An exposed strand beside a helix poses a mixed problem in recognition. The strand presents backbone groups that need hydrogen-bond partners, while the surrounding surface mingles nonpolar side chains with charged ones that are costly to strip of water. Such a site lies on the pyruvate/ketoisovalerate oxidoreductase catalytic domain-containing protein of Clostridiaceae bacterium BRH_c20a, here the target of a 122-residue nanobody. However plausible, all structures and binding effects described are computed, not measured.

Target sequence: MASVALANYAMKKGLEVLGTETIGSAQRGGSVVSHMRISDKKIHSPLVPNGRADILIGFEPIEAVRNIHFLNPKGKFIINNYPVPTIFCNMGMEEYPSEEEILGALKARCAQGYVIGASEKAKEMGTLMMTNVIMLGALAGIEPFFEKQELERVIAKLLPKKVLEQNLLAYEVGYKMVTNSEANAVTA

Starting nanobody: QVQLQESGGGLVQAGGSLRLSCAASGNIFRVIIMGWYRQAPGKEREFVAGIARNGNADYADSVKGRFTISRDNAKNTVYLQMNSLKPEDTAVYYCAVFAQLATPRYVYQVYWGQGTQVTVSS

Predicted starting complex, target first:
């Protein structure tokens, strides 16, 4: 959903897109890393080099920290604060880091970012399935390239009619989570 | 890799019709989004119409009601039926697709066609 929406947005702007995903073990909580590169020039590799990502979007906090090395120090991050401990953590074989440890690692690597309760809010609104749309709303709030109304229209065209209104409310919620004066900004 | 073949462009009088087609071929697992774009001389490329695999379509305001996009998923082909053409529709029309490649690892890319000229005389 999210990568299709962003690719469609970039296509509507007439841009080149190249990307890839890796799929981790579902038994270990599934480590999925998605690389997406958008440019007005030809893109030669689908992988983002270390330190070259402009934006990191993390759906799980420890996975975001494991991948922070891709993020440009002048970039931005948005982290969904929804810990999903691995089976090894639940069995006591690994320890899930504290929120303070995770924030420390994020701040050490990047100039600015946000940690938001997108999954918690999606649950309050009726389904975790809206988490992606909330995160896309937050993206529009922090990155001017993703113009709020234009990205919203792209998302609207990808959604079934019966869930459209609810998901557009979720998008607006995500946007407000990072643009409201009460937002929890994190800077290095 | 993926190749796009556009056809159907040409010269037509105002009020006339043209049908563009674009077939995607190559090492494709599936084509996710297909679309049409255009660029007039001295202007930037602009979106005309797009269509998702499920048939949901989107149009630029300037062509709504006159242009119809459709796709044939079995042939990986997108069509643009252009009716009630105006001189302002004169441009090079580009096909674009967002596709997942048939590789062991998920890889996706937007591909752009070479363009086909549409000229609408007054």
């Amino acid at each position: 959903m999210a990568s299709v929406a962003l690719a469609n947005y970039a296509m509507k702007k007439g841009l080149e897109v190249l990307g890839t995903e890796t799929i981790g073990s579902a038994q270990r909580g599934g480590s999925v890393v998605s690389h997406m590169r958008i440019s007005d020039k030809k893109i030669h590799s689908p992988l983002v080099p270390n330190g070259r990502a402009d934006i990191l979007i993390g759906f799980e906090p420890i996975e975001a920290v494991r991948n922070i090395h891709f993020l440009n120090p002048k970039g931005k991050f948005i982290i969904n604060n929804y810990p999903v401990p691995t089976i090894f953590c639940n069995m006591g074989m690994e320890e899930y880091p504290s929120e303070e440890e995770i924030l420390g690692a994020l701040k050490a690597r990047c100039a600015q970012g946000y940690v938001i309760g997108a999954s918690e809010k999606a649950k309050e609104m009726g389904t975790l399935m809206m988490t992606n749309v909330i995160m896309l709303g937050a993206l529009a709030g922090i990155e001017p390239f993703f113009e709020k109304q234009e990205l919203e229209r792209v998302i609207a065209k990808l959604l079934p009619k019966k869930v459209l209104e609810q998901n557009l409310l979720a998008y607006e919620v995500g946007y407000k989570m990072v643009t409201n004066s009460e937002a929890n900004a994190v800077t290095a | 890799q993926v190749q796009l073949q556009e056809s159907g462009g040409g010269l037509v009088q105002a009020g006339g019709s043209l049908r563009l087609s674009c077939a995607a071929s190559g090492n494709i697992f599936r084509v996710i989004i297909m679309g049409w774009y255009r660029q007039a001389p001295g202007k930037e490329r602009e979106f005309v119409a797009g269509i998702a695999r499920n048939g949901n379509a989107d149009y630029a305001d300037s062509v709504k009601g006159r242009f119809t996009i459709s796709r044939d998923n079995a042939k990986n082909t997108v069509y643009l039926q252009m009716n009630s053409l105006k001189p302002e529709d004169t441009a090079v029309y580009y096909c674009a697709v967002f596709a997942q490649l048939a590789t062991p690892r998920y890889v996706y890319q937007v591909y752009w066609g070479q363009g086909t000229q549409v000229t609408v005389s007054s």

Numbering is sequential along each chain and follows no antibody scheme. At the start, the binder's CDR3 loop runs along the target strand from Val17 to Glu21. CDR1, CDR3 and framework residues cover the target helix from Val4 to Lys12, and CDR2 reaches target Lys12 and Lys157. Each variant is made from, and compared with, the best design so far, called the reference.

## Variant 1: position 105

The p.Arg105Asn variant is predicted to bind the target about as well as the starting design. In CDR3, Arg105 only grazes target Thr20, Glu21 and Thr22. Asn105 makes backbone hydrogen bonds to Thr20 and Glu21, but binder Tyr106 loses its own bond to Thr20. The bonding seems largely redistributed, and the reference stands.

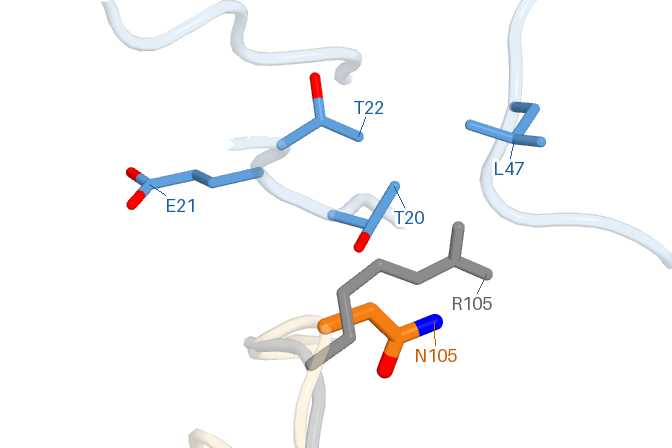
The p.Arg105Asn site, with the old side chain gray, the new one orange, and target Thr20, Glu21, Thr22 and Leu47 blue. Only one of the repeated predictions is pictured each time, with dashes for its possible hydrogen bonds; the description keeps to bonds found in a majority of the models.

## Variant 2: position 98

With p.Phe98Tyr in place, predicted binding is stronger than for the reference. This CDR3 phenylalanine rests against Val4, Ala7 and Met11 of the target helix, whereas tyrosine keeps only the Ala7 contact. The ring is retained and its new hydroxyl shows no hydrogen bond to the target, so the contacts do not explain the gain. The variant becomes the reference.

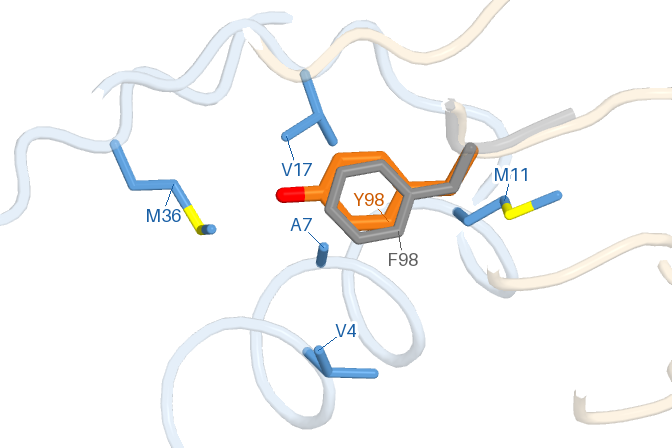
The p.Phe98Tyr site with target Val4, Ala7, Met11, Val17 and Met36.

## Variant 3: position 108

Following p.Tyr108Asn, computed affinity for the target decreases sharply. Both residues pair their CDR3 backbone with target Gly19, but only tyrosine also lies against Gly19 and Glu21. Glycine leaves a flat, open patch on a strand, and asparagine is probably too small and polar to cover it as a ring does. Tyr108 stays.

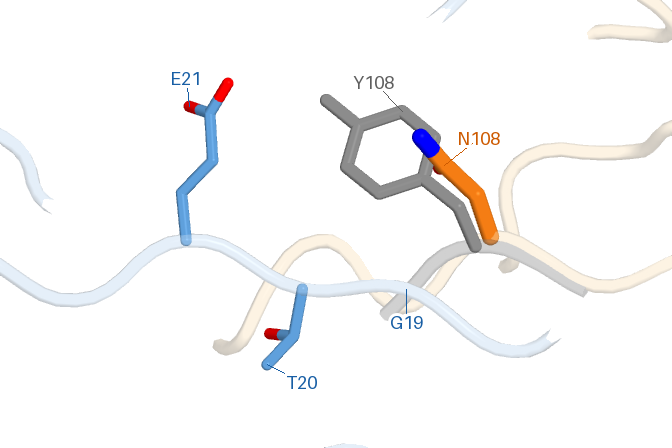
The p.Tyr108Asn site with target Gly19, Thr20 and Glu21.

## Variant 4: position 106

With p.Tyr106Arg, the binder's modelled hold on the target is essentially unchanged. Arginine preserves the CDR3 backbone bonds to target Thr20 and Glu21 and adds a salt bridge to Glu21, which also gains a hydrogen bond from binder Tyr108. An ion pair at a surface may do little more than repay the cost of displacing water. The reference keeps tyrosine.

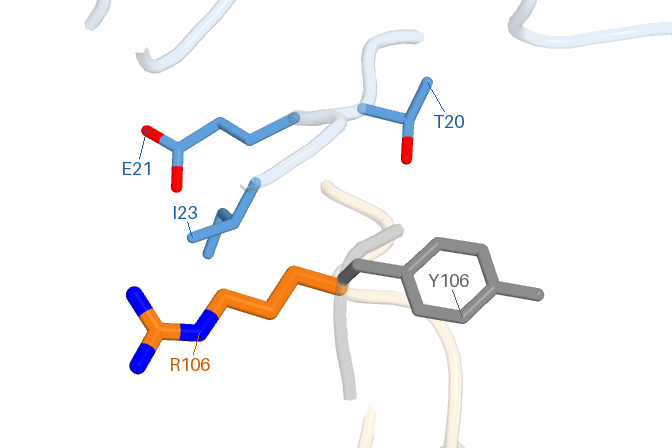
The p.Tyr106Arg site with target Thr20, Glu21 and Ile23.

## Variant 5: position 110

The p.Val110Met variant is predicted to bind far worse than the reference. Val110, in CDR3, nestles against target Met11 and Val17 and pairs with the Val17 backbone. Methionine keeps these contacts and reaches target Glu16. Other contacts appear elsewhere, but binder Tyr37 and Trp112 lose their packing against target Lys12 and Gly14, respectively. The longer side chain may crowd the junction of helix and strand, and it is not retained.

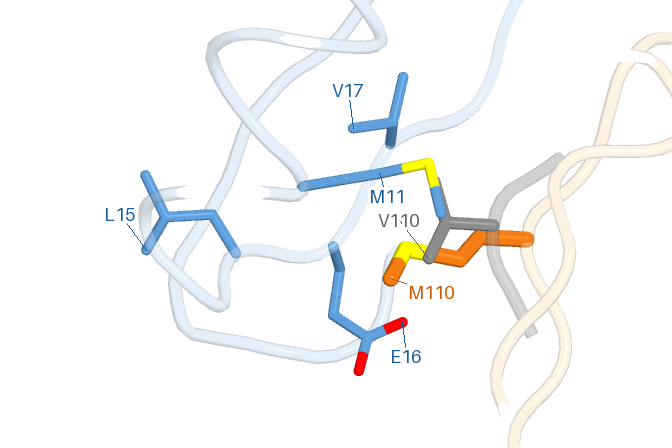
The p.Val110Met site with target Met11, Leu15, Glu16 and Val17.

## Variant 6: position 107

With p.Val107Leu in place, expected binding is about the same as for the reference. This CDR3 valine lies at the fringe of the interface, and leucine extends far enough to meet target Thr20 and Pro46. The extra peripheral contact appears to be worth little, and Val107 remains.

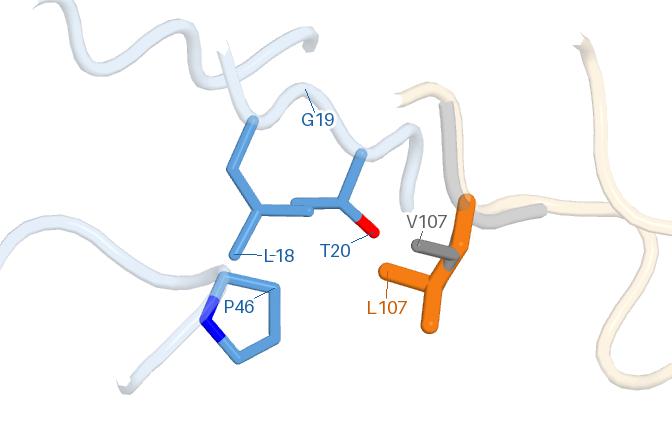
The p.Val107Leu site with target Leu18, Gly19, Thr20 and Pro46.

## Variant 7: position 32

Following p.Ile32Tyr, predicted affinity increases over that of the reference. Both CDR1 side chains lean on target Val4, and in the variant binder Tyr98 touches Val4 as well. A broad ring may help enclose this nonpolar residue near the start of the helix. Tyr32 joins Tyr98 in the new reference.

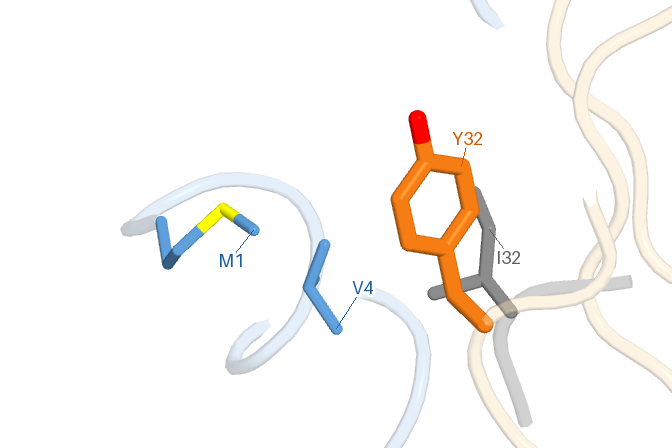
The p.Ile32Tyr site with target Met1 and Val4.

## Variant 8: position 106

With p.Tyr106Gly, the computed hold on the target is much as before. Glycine gives up tyrosine's backbone bonds to target Thr20 and Glu21 and only skims the strand. Meanwhile, the backbone of binder Arg105 takes up a bond to Thr20, and binder Ala52 meets target Lys157. The loop seems able to compensate, which suggests that this ring is dispensable. The reference is unaltered.

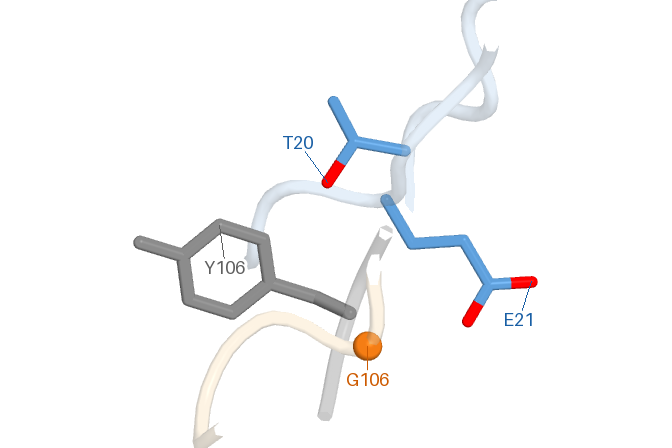
The p.Tyr106Gly site with target Thr20 and Glu21.

## Variant 9: position 110

The p.Val110Met variant, now made with Tyr32 present, is predicted to bind much worse. Methionine again adds target Glu16 to valine's contacts, and binder Ala52, Tyr98 and Tyr106 each gain packing. Yet binder Trp112 again parts from target Gly14, consistent with a bulky residue displacing its neighbors. More contact need not mean better fit, and valine is kept.

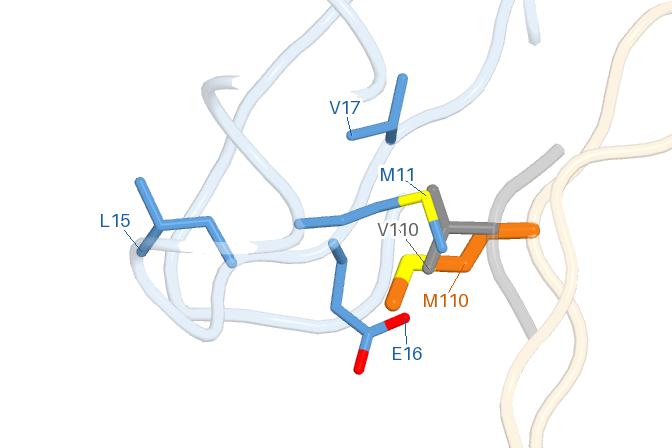
The p.Val110Met site beside target Met11, Leu15, Glu16 and Val17.

## Variant 10: position 106

With p.Tyr106Leu in place, modelled binding roughly matches that of the reference. Leucine retains the backbone bond to target Thr20 and rests against Glu21 instead of pairing with its backbone. The position appears to accept quite different shapes, and the mutation is not carried forward.

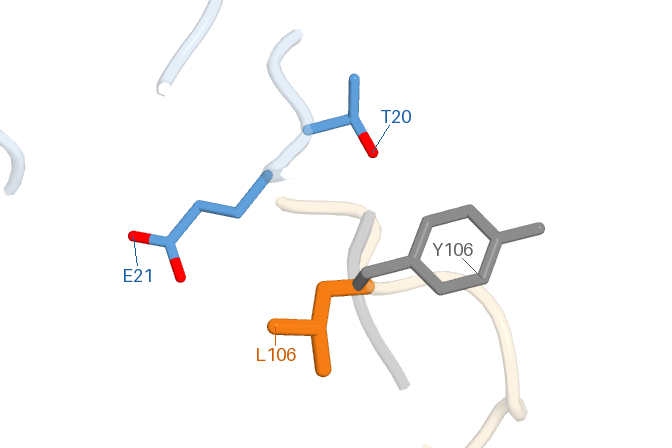
The p.Tyr106Leu site with target Thr20 and Glu21.

## Variant 11: position 106

Following p.Tyr106Arg, this time in the presence of Tyr32, computed affinity increases. Arginine keeps the backbone bond to target Thr20 and exchanges backbone pairing with Glu21 for a salt bridge to it. Complementary charge may help, but the same bridge brings no clear benefit in variant 4, and the contacts do not settle why the outcomes differ. Arg106 enters the reference.

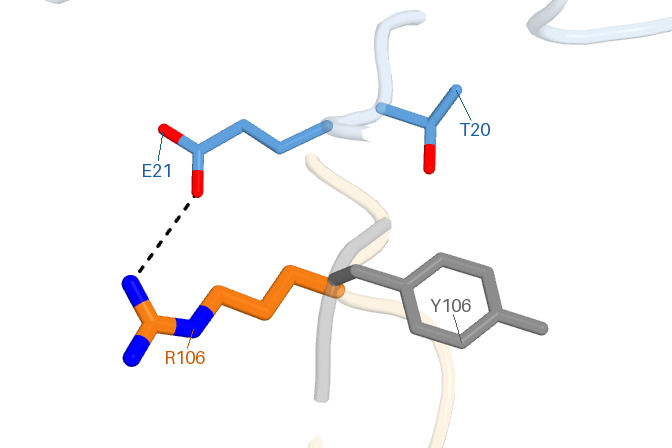
The p.Tyr106Arg site with target Thr20 and Glu21.

## Variant 12: position 110

With p.Val110Met added to the Arg106 reference, the predicted hold loosens greatly. Methionine keeps the Met11 contact and the backbone pairing with target Val17, but trades packing against Val17 for Glu16. Among other shifts, binder Tyr98 swaps target Val4 for Val17, and binder Trp112 gains a hydrogen bond to Glu16. The details vary between backgrounds while the penalty persists, suggesting that compact, strand-favoring valine fits this space better. The reference stands.

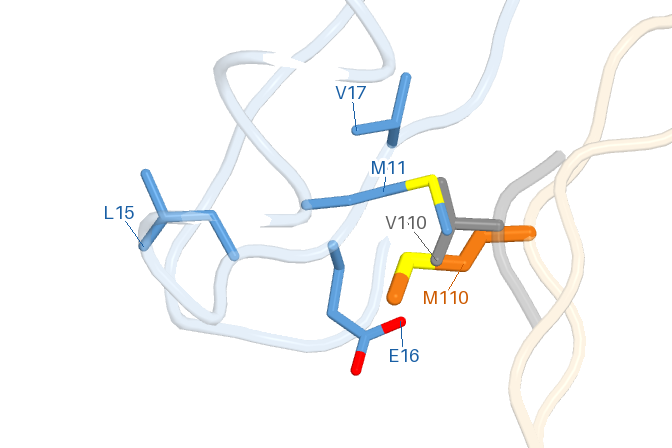
The p.Val110Met site among target Met11, Leu15, Glu16 and Val17.

## Variant 13: position 108

The p.Tyr108Lys variant is expected to bind worse than the reference. Lysine preserves backbone pairing with target Gly19, forms a salt bridge to Glu21 and hydrogen-bonds to Ser3, but the ring's packing over Gly19 and Glu21 disappears. Backbone bonds shift elsewhere, and binder Asp58 loses a salt bridge to target Lys157. The new polar contacts apparently fall short of replacing the ring, so Tyr108 stays.

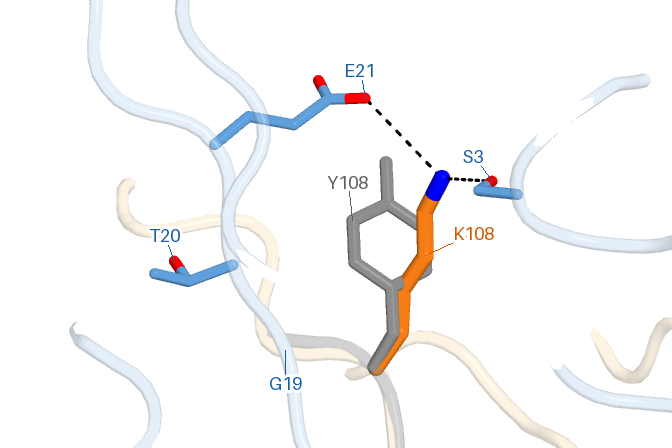
The p.Tyr108Lys site with target Ser3, Gly19, Thr20 and Glu21.

## Variant 14: position 107

With p.Val107Asn in place, predicted binding is weaker than for the reference. Valine only brushes the target strand, whereas asparagine hydrogen-bonds to Thr20, and binder Arg106 gains packing against target Glu21. Since leucine is tolerated here, the loss may reflect the cost of dehydrating an amide or asparagine's lower preference for an extended backbone. Valine is retained.

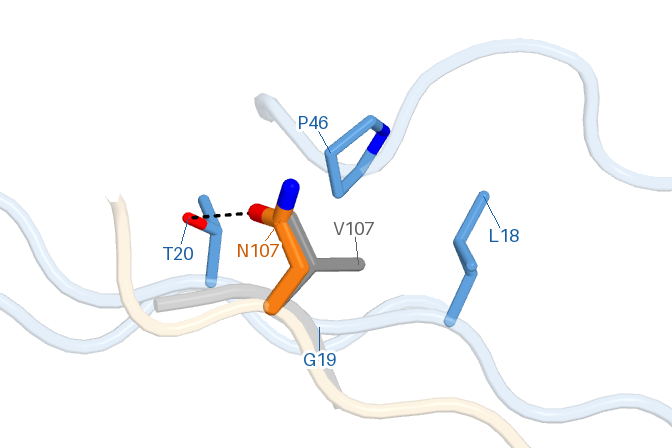
The p.Val107Asn site with target Leu18, Gly19, Thr20 and Pro46.

## Variant 15: position 108

Following p.Tyr108Leu, modelled affinity decreases steeply. Leucine maintains the backbone bond with target Gly19 and touches Thr20, but forfeits tyrosine's packing against Gly19 and Glu21 and its hydrogen bond to Glu21. Taken with asparagine and lysine, this implies that neither polarity nor nonpolar bulk replaces a flat, hydroxyl-bearing ring. The reference keeps Tyr108.

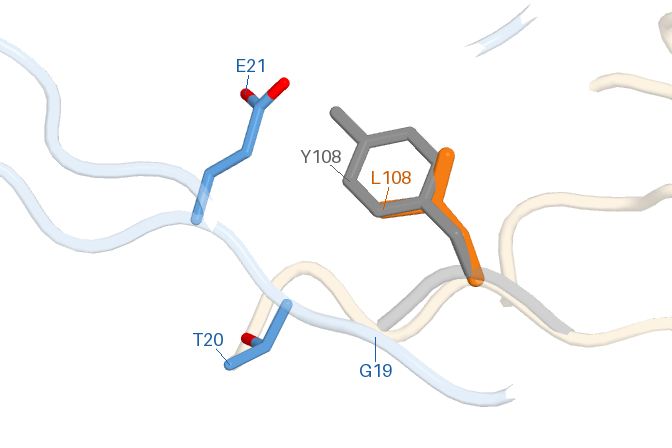
The p.Tyr108Leu site with target Gly19, Thr20 and Glu21.

## Variant 16: position 33

With p.Ile33Val, the expected hold on the target is about the same. The shorter CDR1 side chain still meets target Asn8 and Met11 but no longer reaches Val4, and binder Tyr98 loses contact with Met11. A branched nonpolar residue of either length seems sufficient. Ile33 remains.

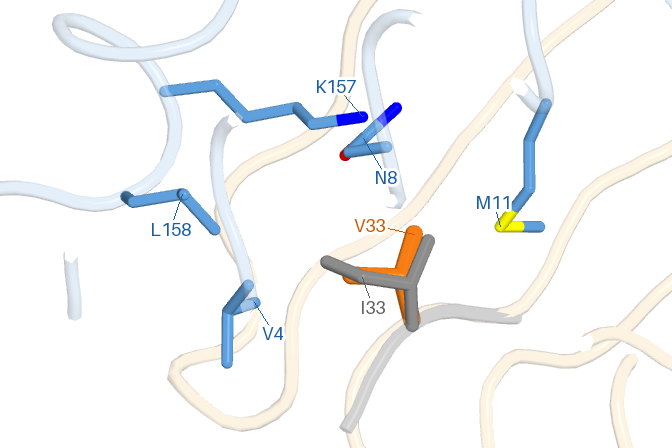
The p.Ile33Val site with target Val4, Asn8, Met11, Lys157 and Leu158.

## Variant 17: position 106

The p.Arg106Ser variant is predicted to bind about as well as the reference. Serine keeps the backbone bond to target Thr20 and loses the salt bridge to Glu21, which argues against that bridge being essential or fully explaining variant 11. The reference retains arginine.

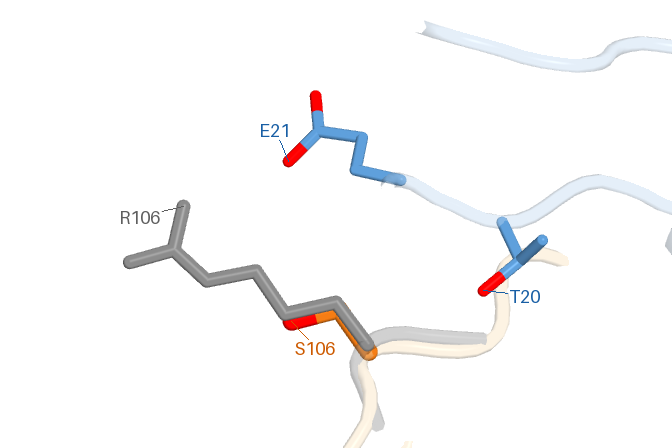
The p.Arg106Ser site with target Thr20 and Glu21.

## The resulting design

The best design of the series is variant 11, which combines p.Ile32Tyr, p.Phe98Tyr and p.Tyr106Arg. It is predicted to bind far better than the starting nanobody, and its interface is modelled with confidence.

Final nanobody: QVQLQESGGGLVQAGGSLRLSCAASGNIFRVYIMGWYRQAPGKEREFVAGIARNGNADYADSVKGRFTISRDNAKNTVYLQMNSLKPEDTAVYYCAVYAQLATPRRVYQVYWGQGTQVTVSS

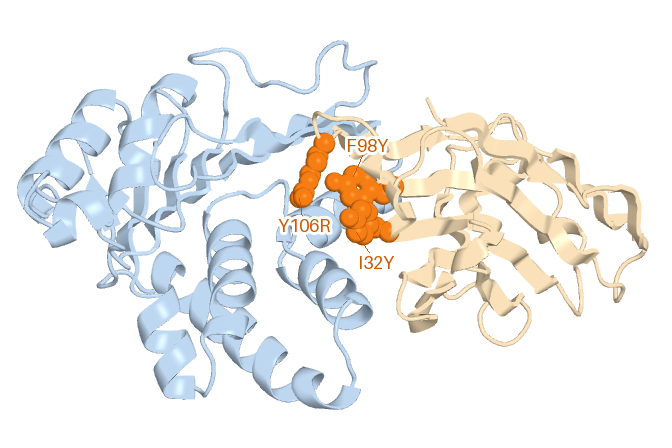
The whole final complex, with the target pale blue, the binder pale orange, and the side chains that differ from the start as orange spheres.

Along the target strand, the predictions favor a CDR3 that pairs its backbone with Val17 and Gly19, carrying tyrosine at binder position 108 and compact valine at 110. These are the most sensitive positions tested. Over the target helix, they favor tyrosines at binder positions 32 and 98, both in contact with target Val4, and isoleucine or valine at 33. Binder position 107 accepts nonpolar valine or leucine, 105 accepts arginine or asparagine, and 106 is permissive, with arginine ahead of tyrosine in one background only.

The rest of the modelled interface is untested by mutation. The binder's framework aromatics Tyr37, Phe47 and Trp112 together cover target Met11, Lys12 and Gly14, and binder Gln109 lies against target Leu18. In CDR2, Asn56 bonds to the backbone of target Lys157 and Leu159, while acidic Asp58 pairs with target Lys12 and Lys157.

The predictions disfavor methionine at binder position 110, asparagine at 107, and asparagine, lysine or leucine at 108. On this surface, they favor preserving a close fit of shape over adding a hydrogen bond, a charge or bulk at its expense.